Target, the protein component of ribonuclease P from Actinomycetes: MLSAANRLRRPEDFQFAFRSGLRSANRYVVVHVVKGEPQAGPRVGFTVSKKVGNAVVRNKVRRRLRHIMRDHLDVGAELVVVRALPAAAEASYEELTRAVVVQLERAGVTRG

Starting binder, a 78-residue minibinder: HKALEEFLGLTVEVDGKEYTVADIVEMMNSGDPDFVKAFDALEDEPEFHRMVENNPELFLILLIMEGYANQVEDDAEQ

The target site combines an exposed nonpolar patch (Pro11, Phe14, Phe18), a strand running into a loop (Phe46 to Ser49), and many basic residues, including Arg7, Arg9, Arg19, Lys50, Arg62, Arg66 and Arg83. The binder meets it mainly with helix 5, supported by helix 3. Every structure and binding outcome here is predicted by computation, not measured. Each variant is compared with the parent sequence, the best design so far.

## Variant 1

Binder Met28 rests on target Pro11, and binder Gln71 on target Arg7, Leu8 and Arg9. Would you expect Met28Phe/Gln71His to give a stronger or weaker binder?

Prediction: Much weaker. No reliable binding pose emerges. Rigid rings may fit poorly where flexible chains lay.

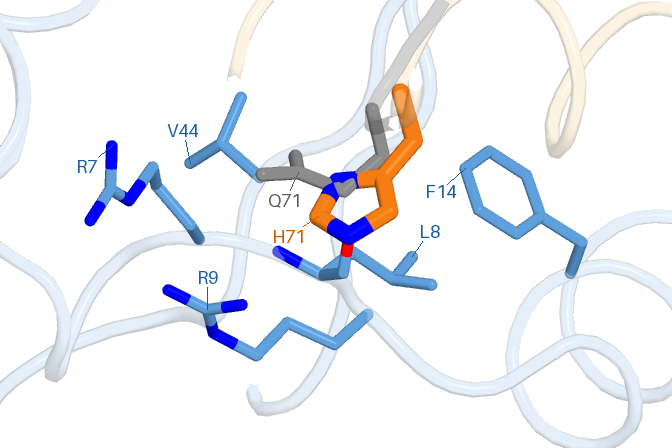
Gln71His near target Arg7, Leu8 and Arg9, with the old side chain gray, the new one orange and target residues blue. The close-ups each come from a single predicted structure, whose polar contacts are dashed; the text goes by what most predictions agree on, which may be fewer bonds.

## Variant 2

Binder Asp44 pairs with target Lys50, while binder Leu60 and Ile64 cover target Pro11, Gln15, Phe18 and Arg19. Is Asp44Asn/Leu60Ala/Ile64Leu predicted to make a better or worse binder?

Prediction: Far worse, with no dependable pose. Losing both a charge and nonpolar bulk may be responsible.

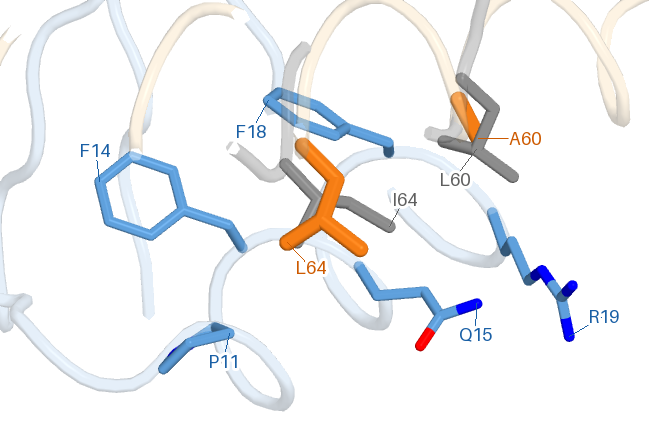
Leu60Ala and Ile64Leu near target Pro11, Gln15, Phe18 and Arg19.

## Variant 3

Binder Glu43 leans on target Lys50, and binder Leu63 on target Phe18 and Arg83. Does Glu43Gln/Leu63Ile weaken predicted binding?

Prediction: Yes, greatly. Both new residues keep the same partners, and binder Asn70 moves its backbone hydrogen bond from target Phe46 to Val48. These contacts do not explain the loss.

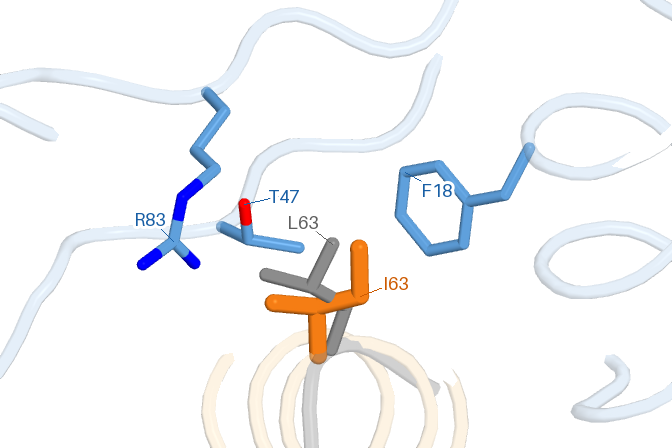
Leu63Ile near target Phe18, Thr47 and Arg83.

## Variant 4

Binder Gly67 grazes target Phe14, Phe46 and Thr47, and binder Asp75 forms salt bridges with target Arg7 and Arg9. After Gly67Ser/Asp75Glu, does the modelled binder bind more or less avidly?

Prediction: Far less avidly. Ser67 presses on target Phe14 and Phe18, and Glu75 keeps only the Arg9 bridge. A side chain at 67 may crowd the helix's close approach.

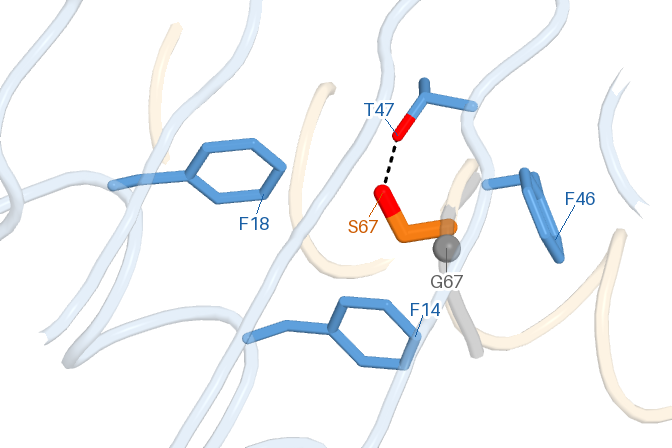
Gly67Ser near target Phe14, Phe18, Phe46 and Thr47.

## Variant 5

Binder Phe59 skims target Arg83, binder Glu66 lies on target Thr47 and Ser49, and binder Gln71 meets target residues 7 to 9. Does Phe59Ala/Glu66Pro/Gln71Phe improve modelled complementarity?

Prediction: No, binding worsens sharply, with no credible pose. Proline lacks a backbone NH and may disrupt helix 5, though the other substitutions could contribute.

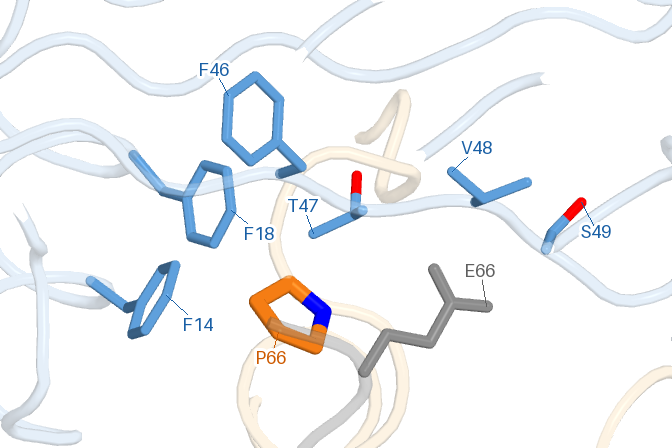
Glu66Pro, overlaid on the parent's pose, near target Thr47, Val48 and Ser49.

## Variant 6

Binder Leu60 contacts target Phe18 and Arg19, and binder Ile64 contacts target Pro11, Gln15 and Phe18. Should Leu60Ile/Ile64Thr be considered a predicted gain-of-binding variant?

Prediction: Yes, it gains binding and becomes the parent sequence. Ile60 keeps both partners, while Thr64 touches only target Pro11. Binder Glu66 gains a hydrogen bond to the target Ser49 backbone, and binder Asn70 switches from target Phe46 to Val48. The smaller threonine may let the helix settle, but neither substitution is tested alone.

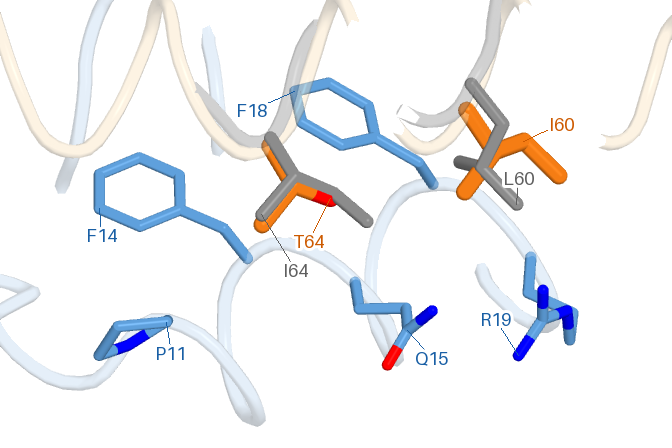
Leu60Ile and Ile64Thr near target Pro11, Gln15, Phe18 and Arg19.

## Variant 7

Binder Ile60 sits on target Phe18 and Arg19. Binder Asp74 bridges target Arg62 and Arg66, and binder Asp75 bridges target Arg7 and Arg9. Would Ile60Phe/Asp74Glu/Asp75Ser give a stronger or weaker modelled binder?

Prediction: Much weaker. Phe60 keeps its partners, but Glu74 pairs only with target Arg66, Ser75 forms no bridge, and binder Glu73 loses target Arg62. The thinned charge network is a likely cause.

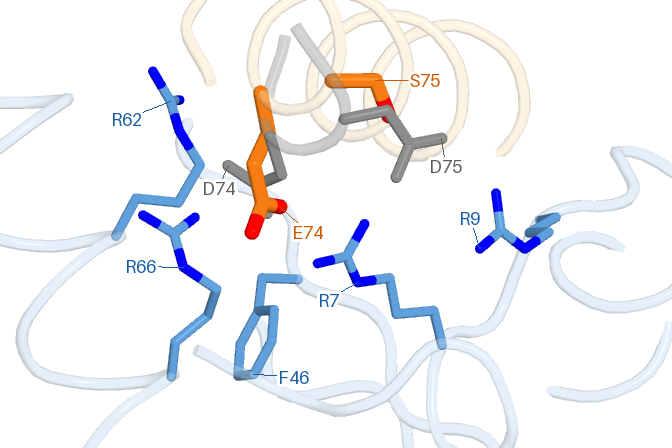
Asp74Glu and Asp75Ser near target Arg7, Arg9, Arg62 and Arg66.

## Variant 8

Binder Glu66 touches target Thr47 and hydrogen-bonds to the Ser49 backbone, while binder Glu73 pairs with target Arg62. Would you expect a better or worse binder from Glu66Asp/Glu73Asp?

Prediction: Far worse. Asp66 trades target Ser49 for the Val48 backbone, and Asp73 hardly reaches target Arg62. Charge is conserved, so the shorter reach probably matters.

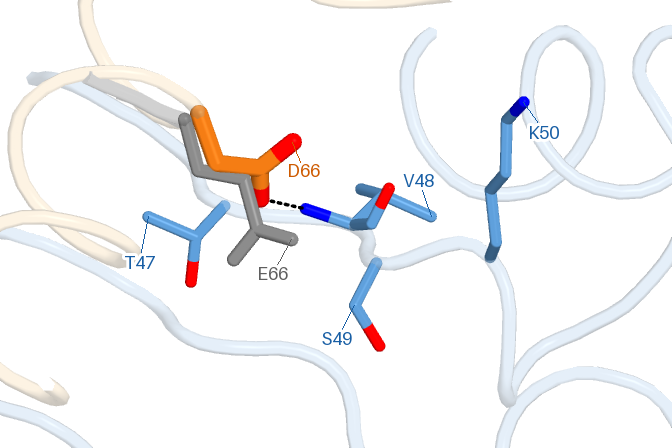
Glu66Asp near target Thr47, Val48 and Ser49.

## Variant 9

Binder Glu18 has no lasting target contact, binder Glu66 meets target Thr47 and Ser49, and binder Gln71 meets target residues 7 to 9. Does Glu18Thr/Glu66Leu/Gln71Ala weaken predicted binding?

Prediction: Yes, severely, leaving no reliable pose. Alanine may be too short to replace glutamine's packing, although it is not tested alone.

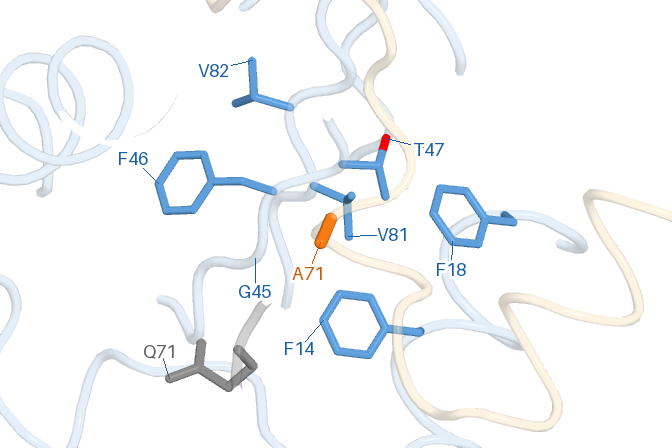
Gln71Ala, overlaid on the parent's pose, with target Phe14, Phe18, Phe46 and Thr47.

## Variant 10

Binder Glu66 contacts target Thr47 and Ser49, binder Gln71 the target loop at 7 to 9, and binder Asp74 target Arg62 and Arg66. After Glu66Asp/Gln71Glu/Asp74Pro, is modelled binding more or less avid?

Prediction: Far less avid. Glu71 bridges target Arg7, but binder Asp75 loses both its bridges, Pro74 makes no lasting contact, and Asp66 again loses target Ser49. The new charge pair apparently cannot offset these losses.

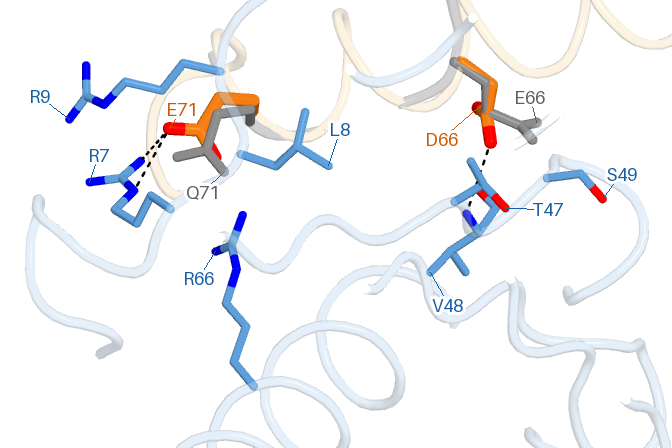
Glu66Asp and Gln71Glu near target Arg7, Arg9, Thr47 and Ser49.

## Variant 11

Binder Phe59 now rests on target Arg83, binder Ile60 on target Phe18 and Arg19, and binder Thr64 on target Pro11. Does Phe59Leu/Ile60Val/Thr64Glu improve modelled complementarity?

Prediction: No, binding worsens greatly, and no convincing pose is found. Trimming two nonpolar residues while adding charge probably suits this nonpolar patch poorly.

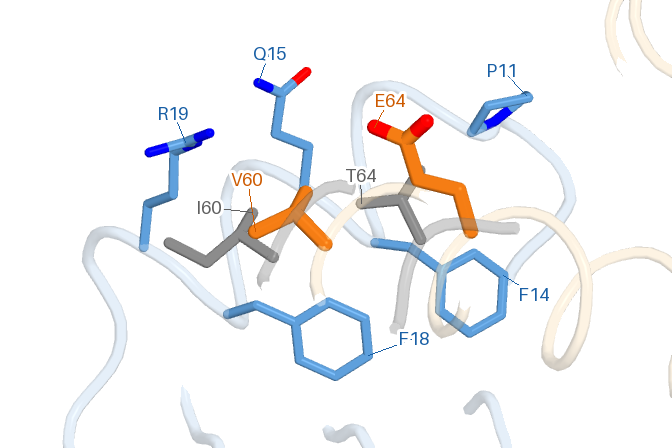
Ile60Val and Thr64Glu near target Pro11, Phe18 and Arg19.

## Variant 12

Binder Thr64 touches target Pro11, and binder Gly67 lies just off target Phe14, Phe46 and Thr47. Is Thr64Glu/Gly67Ser a predicted gain-of-binding variant?

Prediction: No, it loses heavily. Glu64 bonds to target Gln15 and Arg19, and Ser67 meets target Phe14 and Phe18. However, binder Met28 leaves target Pro11 and binder Phe59 leaves target Arg83, suggesting that the new contacts displace the binder.

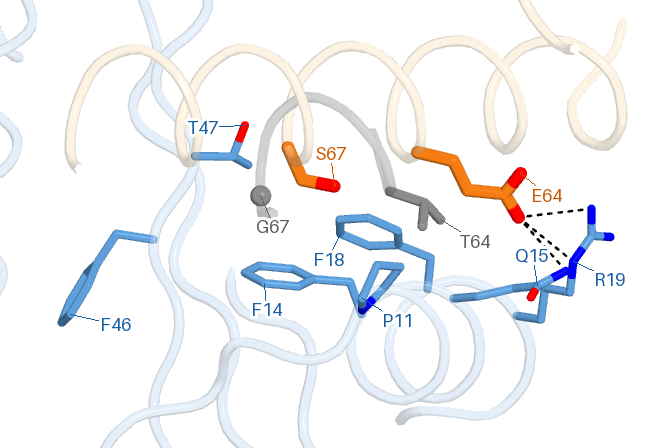
Thr64Glu and Gly67Ser near target Phe14, Gln15, Phe18 and Arg19.

## Variant 13

Binder Glu43 contacts target Lys50, binder Leu63 contacts target Phe18 and Arg83, and binder Gly67 skims target Phe14, Phe46 and Thr47. Would Glu43Trp/Leu63Thr/Gly67Ala give a stronger or weaker modelled binder?

Prediction: Much weaker. Trp43 still touches target Lys50, but binder Asp40 and Asp44 each lose a bond to it. Thr63 loses target Arg83, and Ala67 presses on target Phe14, Phe18 and Thr47. Even a methyl at 67 may be too much, though it is not isolated here.

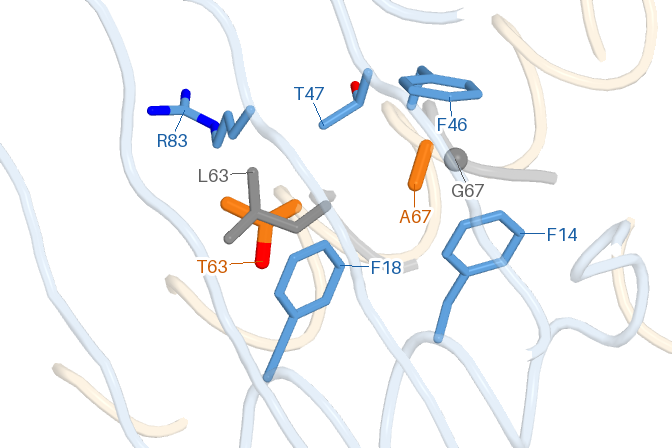
Leu63Thr and Gly67Ala near target Phe14, Phe18, Thr47 and Arg83.

## Variant 14

Binder Asp44 pairs with target Lys50, and binder Glu77 with target Arg66. Is Asp44Leu/Glu77Lys predicted to make a better or worse binder?

Prediction: Far worse. Both bridges vanish, with Leu44 only brushing target Lys50 and Lys51, and Lys77 target Asn59. Removing two acids and adding a base likely weakens attraction to this positive surface.

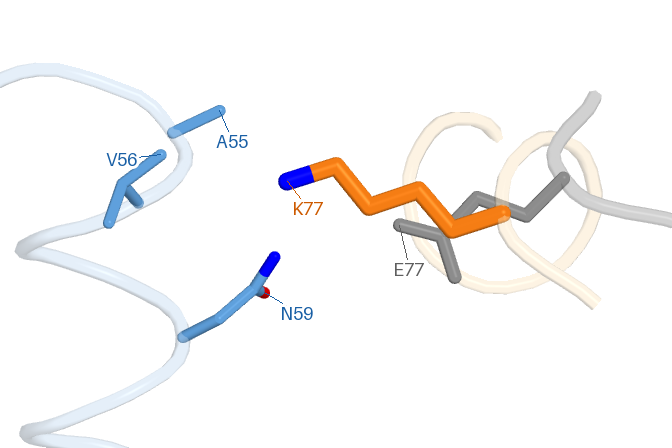
Glu77Lys, with the parent overlaid on the variant's pose, near target Ala55, Val56 and Asn59.

## Variant 15

Binder Ala38 makes no lasting target contact, binder Glu66 meets target Thr47 and Ser49, and binder Gln71 meets target residues 7 to 9. Does Ala38Val/Glu66Leu/Gln71Ala weaken predicted binding?

Prediction: Yes, greatly, with no trustworthy pose. The Glu66Leu/Gln71Ala pair shared with variant 9 is the likely cause, but these variants cannot separate the two.

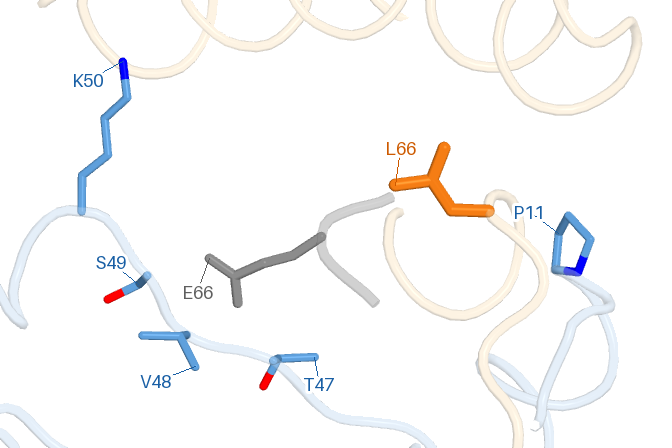
Glu66Leu, overlaid on the parent's pose, near target Thr47, Val48 and Ser49.

## Variant 16

Binder Asn29 grazes target Pro11, binder Ile61 has no lasting target contact, and binder Glu66 meets target Thr47 and Ser49. After Asn29His/Ile61Leu/Glu66Leu, is modelled binding more or less avid?

Prediction: More avid, and this becomes the parent sequence. His29 and Leu61 add no contacts. Leu66 gives up a hydrogen bond but covers target Thr47, Val48 and Ser49, while binder Glu43 and Asp44 gain contacts with target Lys50. Nonpolar packing at 66 plausibly helps, though it is not isolated. Leucine is evidently tolerated here, pointing suspicion at Gln71Ala in variants 9 and 15.

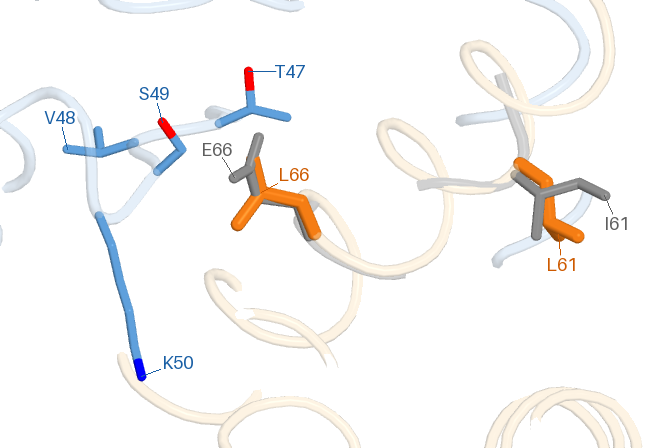
Ile61Leu and Glu66Leu, with target Thr47, Val48, Ser49 and Lys50.

## Variant 17

Binder Glu43 hydrogen-bonds to the target Lys50 backbone, and binder Glu77 bridges target Arg62 and Arg66. Does Glu43Tyr/Glu77Asp improve modelled complementarity?

Prediction: No, binding worsens sharply, without a reliable pose. Tyrosine may crowd target Lys50, and aspartate may fall short of the arginines.

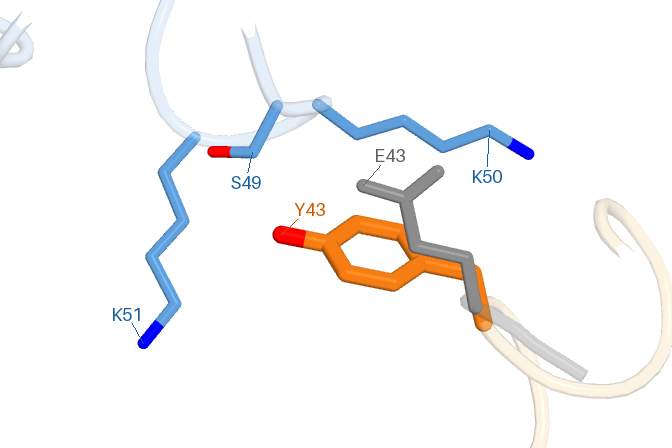
Glu43Tyr, overlaid on the parent's pose, near target Ser49, Lys50 and Lys51.

## The resulting design

The best design is variant 16, carrying Asn29His/Leu60Ile/Ile61Leu/Ile64Thr/Glu66Leu. It is predicted to bind far better than the starting binder, with a confidently modelled interface.

Final sequence: HKALEEFLGLTVEVDGKEYTVADIVEMMHSGDPDFVKAFDALEDEPEFHRMVENNPELFILLLTMLGYANQVEDDAEQ

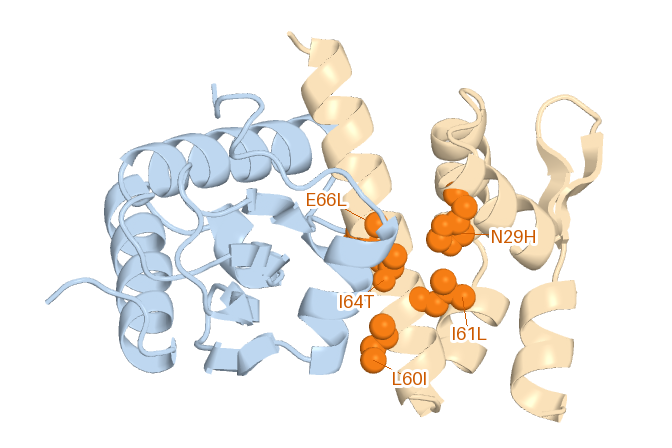
The final complex, with the target pale blue, the binder pale orange and side chains that differ from the start as orange spheres.

## What this target wants

The predictions favor a snug, largely nonpolar center on helix 5. Binder Phe59, Ile60 and Leu63 cover target Phe18, Arg19 and Arg83, a small Thr64 joins Met28 and Tyr68 on target Pro11, and Leu66 lies along target residues 47 to 49. Binder Asn70 bonds to the target Val48 backbone. They also favor keeping binder Gly67 and Gln71, since every variant replacing either fares much worse.

Around this center, they favor acids of the proper length: binder Asp40, Glu43 and Asp44 at target Lys50, Glu57 at Arg19, Asp75 at Arg7 and Arg9, and Glu73, Asp74 and Glu77 at Arg62 and Arg66.

Because substitutions always come in groups, individual effects remain inferences. With that caution, the predictions argue against proline in helix 5, any side chain at binder position 67, charge at 64, aromatic rings at 43, and removing or resizing the acids that form salt bridges.